Our target today is a DUF1579 domain-containing protein from a Candidatus Bathyarchaeota archaeon. Here is its sequence: MQLIVEPSLLDKMVGRWVLRGTIARKAVVHDVNSDWVLGRHYVRIHEVSREKGTDGQSEYESMVFVARNDKGEYSCVWLDVFGGLSVLSIGAASQTGTELPFSFRNERGEVDLRNVFAYNPKDDSWEWRIDNIQNGLDKEFARVRLTRRETTESD

The site is a patch of loops and strands, with charged residues beside aromatic ones. We started from this nanobody, numbered sequentially along the chain: QVQLQESGGGLVQAGGSLRLSCAASGRGFNRLNIGWFRQAPGKEREFVATIKALRGRTYYTDSVKGRFTISRDNAKNTVYLQMNSLKPDDTAVYYCAAIYGFYDIYGSESDYDYWGQGTQVTVSS

Every structure and outcome you will hear about came from a prediction, and no affinity was measured.

In the starting model, all three binder CDR loops took part. CDR1 and CDR2 gathered around target F82, while CDR3 reached target Y60, F141 and the loop from I23 to K26. Each round was built on the best design so far, the current lead, and compared with it.

We began with R55F+D104T+D113T, and predicted binding was greatly reduced. Binder R55 had formed a salt bridge with target D55, and binder D113 another with target R25. Removing both charges may have outweighed any relief from neutralizing binder D104, which sat near the acidic target E59. The variant could not be placed reliably, however, so its contacts were unknown.

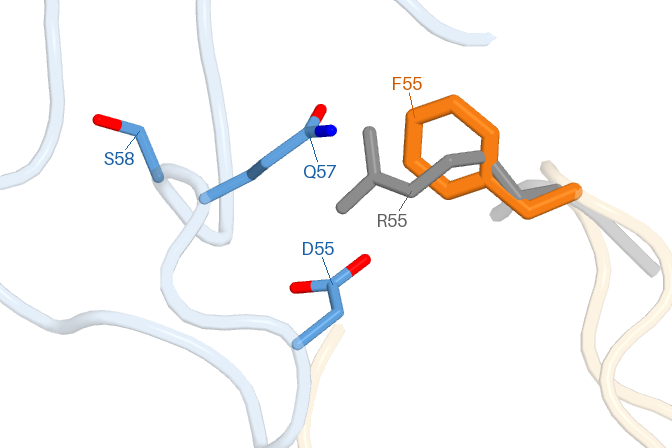
R55F is laid onto the earlier pose near target D55, Q57 and S58, with the old side chain gray, the new one orange and the target residues blue. Dashes in these pictures mark polar contacts in a single prediction; the text counts only contacts that most of the models share.

Round two, R55Y+S110T, was predicted to weaken binding. The tyrosine kept the hydrogen bond and packing with target Q57 but lost the salt bridge to target D55, which binder R57 took over. Binder position 110 still only grazed target R25, and binder Y103 lost its hydrogen bond to the backbone of target A24. Neither substitution could be blamed alone.

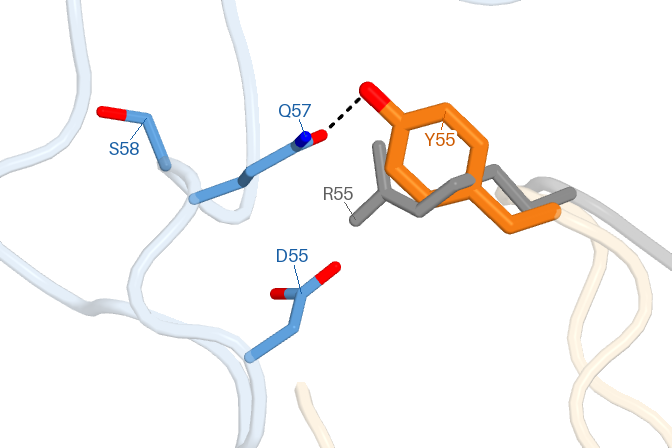
R55Y is shown beside target D55, Q57 and S58.

With R31H+A53V+D113L, predicted binding fell sharply. Binder R31 had paired with target D80 and, like binder A53, rested against target F82. Histidine is shorter and mostly neutral, and leucine could not replace the charge facing target R25. Again, lost salt bridges were a plausible cause, with no dependable model to confirm it.

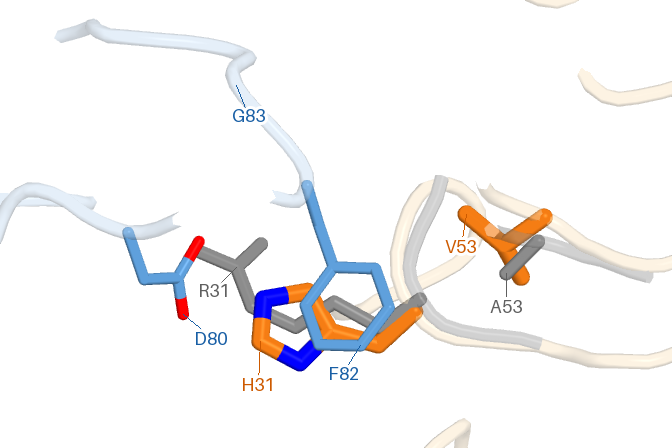
R31H+A53V is overlaid on the earlier pose, with target D80, F82 and G83.

Next came N30L+Y100W+Y103H, and predicted binding was improved. In CDR3, the larger W100 ring kept contact with target F141 and added target A24, while H103 preserved the hydrogen bond to that alanine's backbone. In CDR1, L30 gave up hydrogen bonds to the backbone of target F82 and G83, though binder R31 gained one to G83. This design became the current lead.

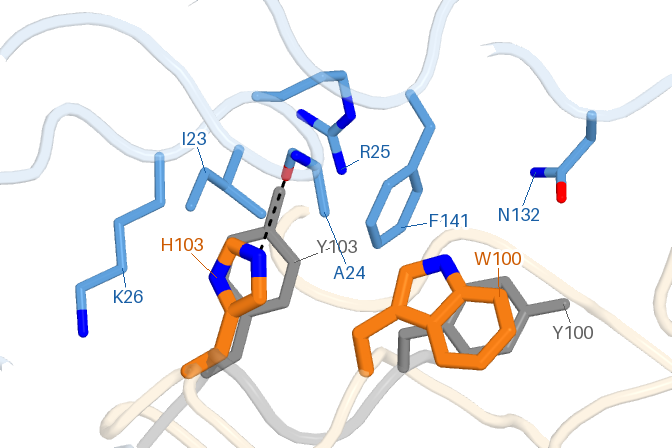
Y103H+Y100W appears with target I23 through K26, N132 and F141.

Round five tried the reversal H103Y, leaving predicted binding essentially unchanged. Tyrosine added packing and a backbone hydrogen bond with target K26, to no evident benefit. So the previous gain probably came from N30L, Y100W or both. The current lead kept H103.

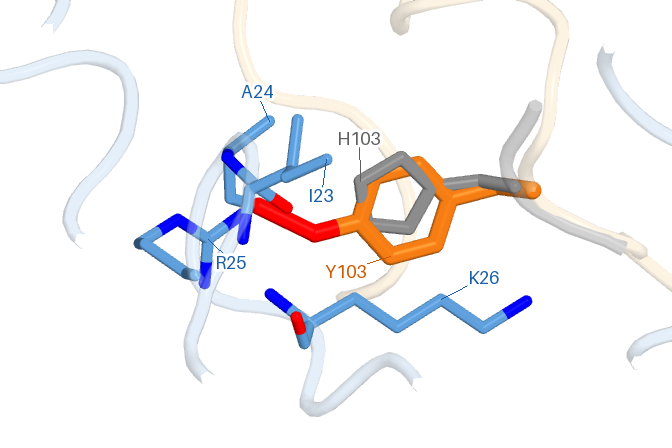
H103Y is shown against target I23, A24, R25 and K26.

R55K+F102T also made little difference to predicted binding. Lysine retained the salt bridge to target D55. Threonine gave up the phenylalanine's contacts with target I23, A24, K26 and F141, lying against target Y60 and F82 instead. Notice that a well-connected ring appeared dispensable, at least in this pairing. Neither substitution was kept.

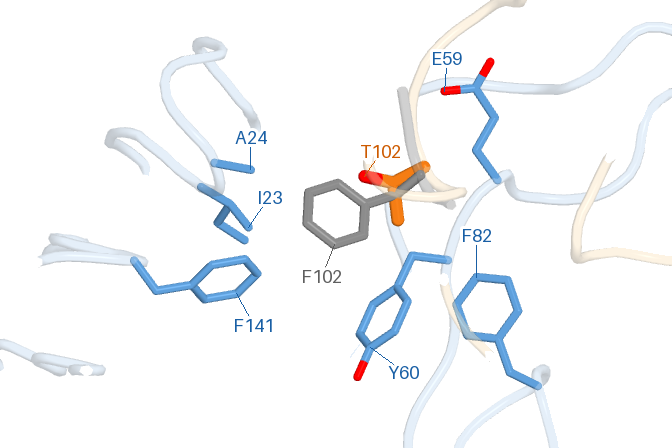
F102T sits among target I23, A24, Y60, F82 and F141.

For L54I+F102W+Y114K, predicted binding was reduced. Binder I54 kept the leucine's partners, W102 reached target H30 but left target A24 and K26, and K114 lost a faint contact with target N132. Binder R27 and R31 each lost a contact too, suggesting a disturbance that spread to CDR1.

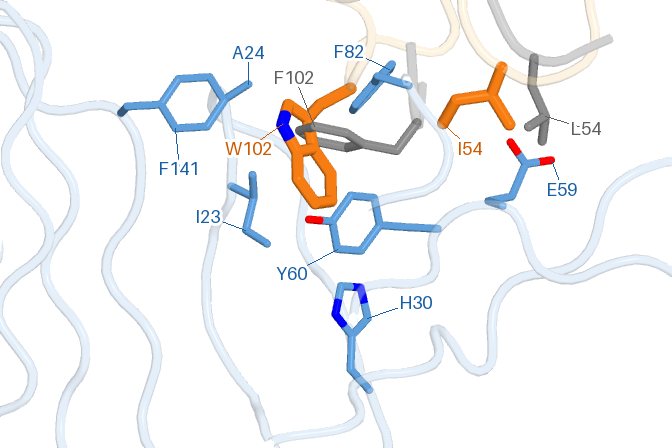
F102W+L54I is drawn with target I23, H30, E59, Y60, F82 and F141.

Round eight, R57L, left predicted binding about the same. This CDR2 arginine had only brushed target T54 and D55, and leucine made no lasting contact, so there was probably little to lose at that stage. Arginine stayed.

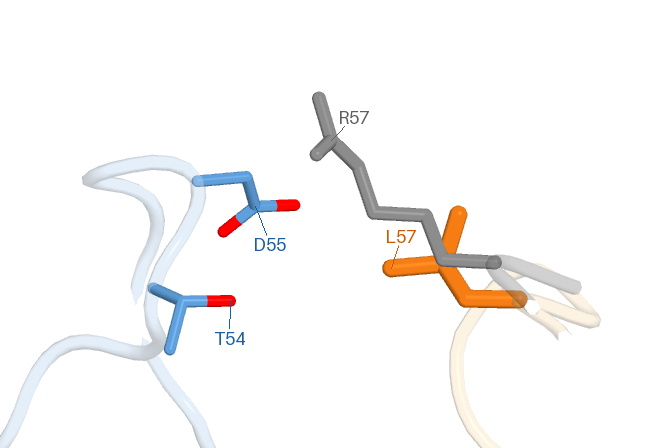
R57L is shown near target T54 and D55.

D113E, in CDR3, was predicted to strengthen binding. Aspartate had paired with target R25; glutamate paired with both R25 and target K139. The same charge on a side chain one carbon longer apparently reached a second partner. Binder D104 also gained contacts with target G53 and T54, and E113 joined the current lead.

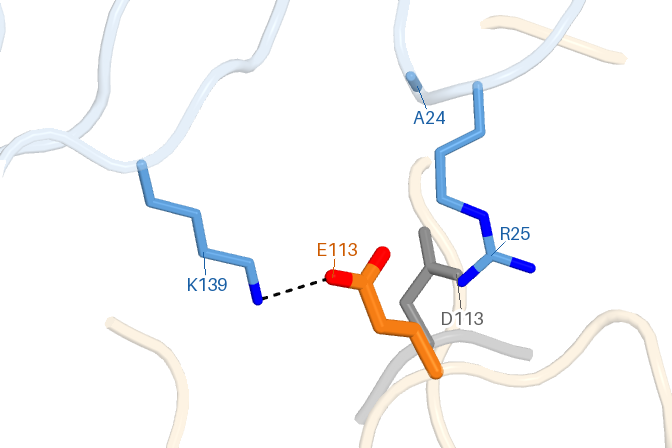
D113E appears beside target A24, R25 and K139.

Then L30F+G101P+H103G reduced predicted binding. Binder F30 and P101 both packed more closely against target F82, but G103 lost the histidine's hydrogen bond to the backbone of target I23 and its contact with target K26. Binder R31 let go of target G83, and binder F102 of target F141. The added packing seemingly did not cover those losses.

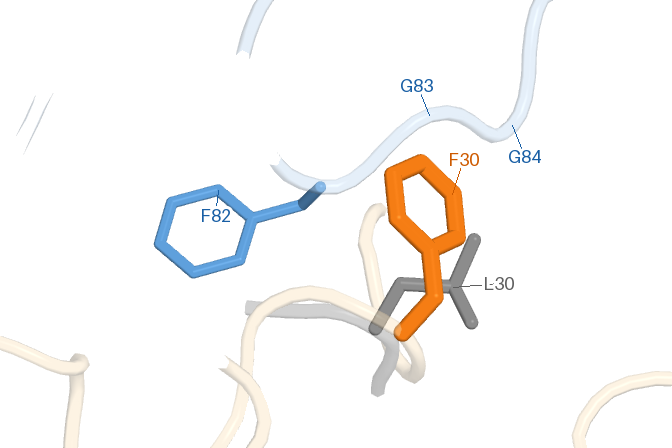
L30F is shown with target F82, G83 and G84.

Round eleven, L30F+L54Y, was predicted to weaken binding greatly. Binder F30 again lay against target F82 through G84, and Y54 added a hydrogen bond to target Q57. Yet binder R31 and D104 lost their bonds to the target backbone at G83 and T54. Two larger side chains may have crowded the area around target F82.

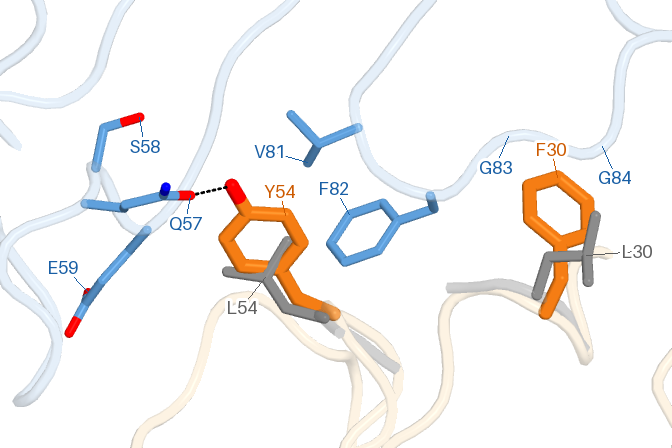
L54Y+L30F is drawn with target Q57, E59 and V81 through G84.

With N33D+I99L, predicted binding improved. Neither binder position, one in CDR1 and one in CDR3, touched the target consistently before or after, so the contacts did not explain the result. An effect on loop shape was one possibility. Both substitutions were carried forward.

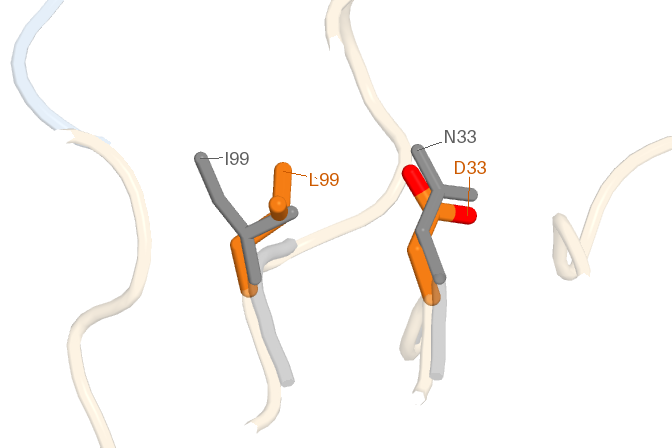
I99L+N33D is shown with no target residue near enough to draw.

H103S came next and lowered predicted binding. Histidine had hydrogen bonded to the backbone of target I23 and leaned on target K26, whereas serine merely skimmed target E59. Since tyrosine had served about as well as histidine, the position seemed to suit a polar ring able to reach that loop.

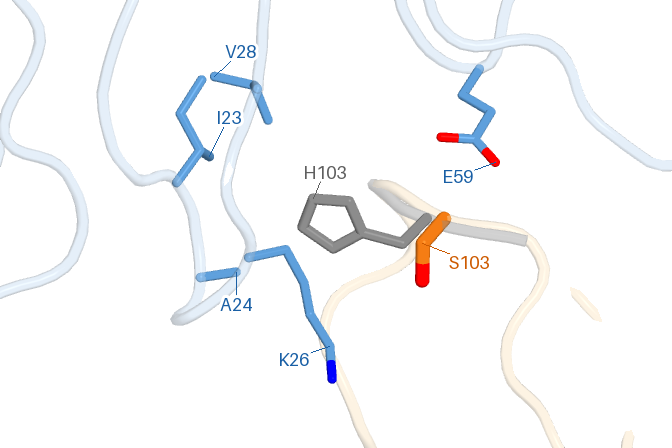
H103S appears with target I23, A24, K26, V28 and E59.

In round fourteen, G101M brought a large drop in predicted binding. Glycine had hardly met the target, and methionine packed against target Y60 and F82. But its CDR3 neighbors F102, H103 and D104 each lost a contact. Glycine probably provided the room or flexibility that this loop needed.

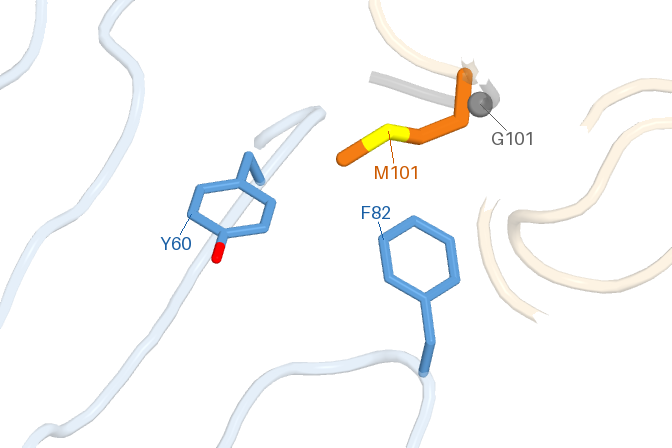
G101M is shown next to target Y60 and F82.

H103D+S110E was predicted to weaken binding. Binder D103 gained a salt bridge to target K26 but lost the bond to target I23, while E110 lost the hydrogen bond that the serine's backbone had made to target R25. Binder R57 also lost a salt bridge it had by then formed with target D55. One new charge pair was apparently too little compensation.

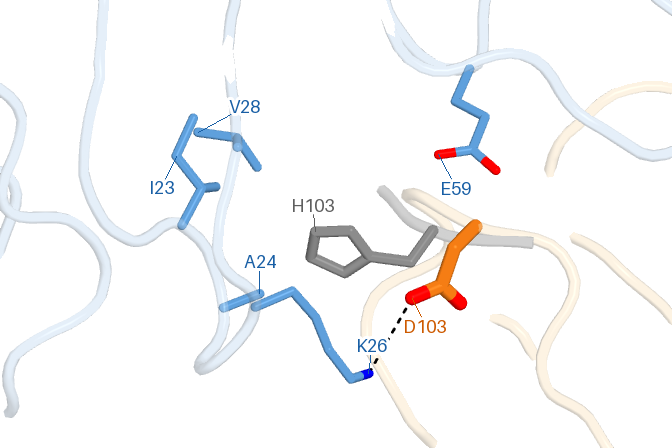
H103D is drawn near target I23, A24, K26, V28 and E59.

With L54I+G101D, predicted binding was greatly reduced. Binder I54 lost contact with target E59, and D101 placed a charge against the nonpolar target F82, which binder F102 no longer touched. Binder R31 again lost its bond to target G83. This fitted a preference for glycine at 101, although L54I may have contributed.

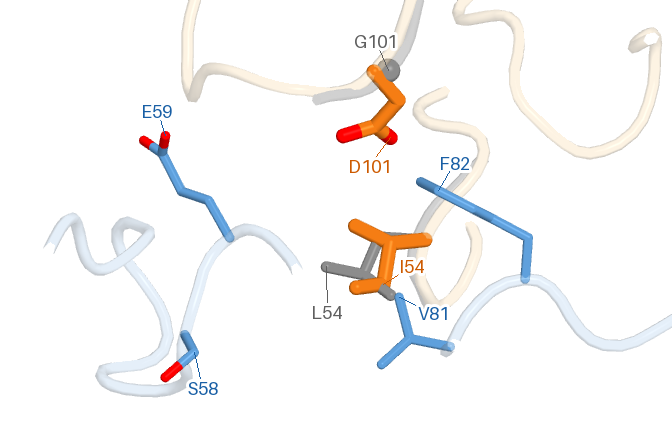
L54I+G101D appears with target S58, E59, V81 and F82.

The best design overall carried N30L+N33D+I99L+Y100W+Y103H+D113E. Its predicted binding was greatly improved over the start, and its interface was modelled with confidence. Here is its sequence: QVQLQESGGGLVQAGGSLRLSCAASGRGFLRLDIGWFRQAPGKEREFVATIKALRGRTYYTDSVKGRFTISRDNAKNTVYLQMNSLKPDDTAVYYCAALWGFHDIYGSESDYEYWGQGTQVTVSS

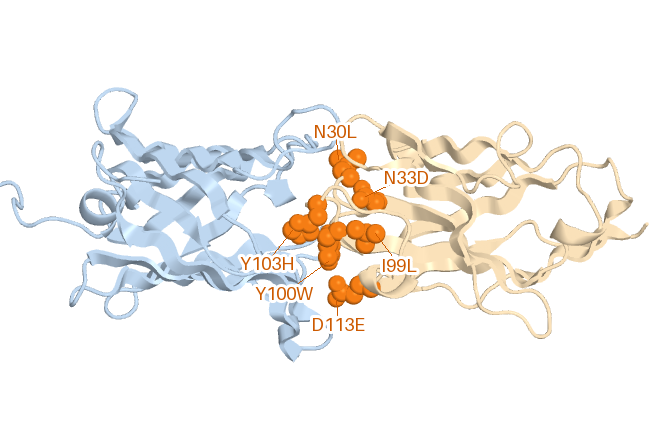
The whole final complex shows the target in pale blue, the binder in pale orange and the side chains that differ from the start as orange spheres.

So what did this target want from a binder? The predictions favored complementary charges: binder R27 facing target D112, R31 facing target D80, arginine or lysine at 55 facing target D55, and glutamate at 113, which in the final model paired only with target K139. R27 was never varied, so its role rested on contacts alone.

They also favored a design with binder A53 and L54 against target F82, W100 against target A24 and F141, and histidine or tyrosine at 103 bonding to the target backbone. Binder F102 packed widely but appeared replaceable, while D33 and L99 helped as a pair without steady contact.

The predictions argued against removing several salt bridges together, replacing binder G101, shortening the side chain at 103, or putting aromatic rings at both 30 and 54. A new contact was often a poor trade when the residues around it lost theirs.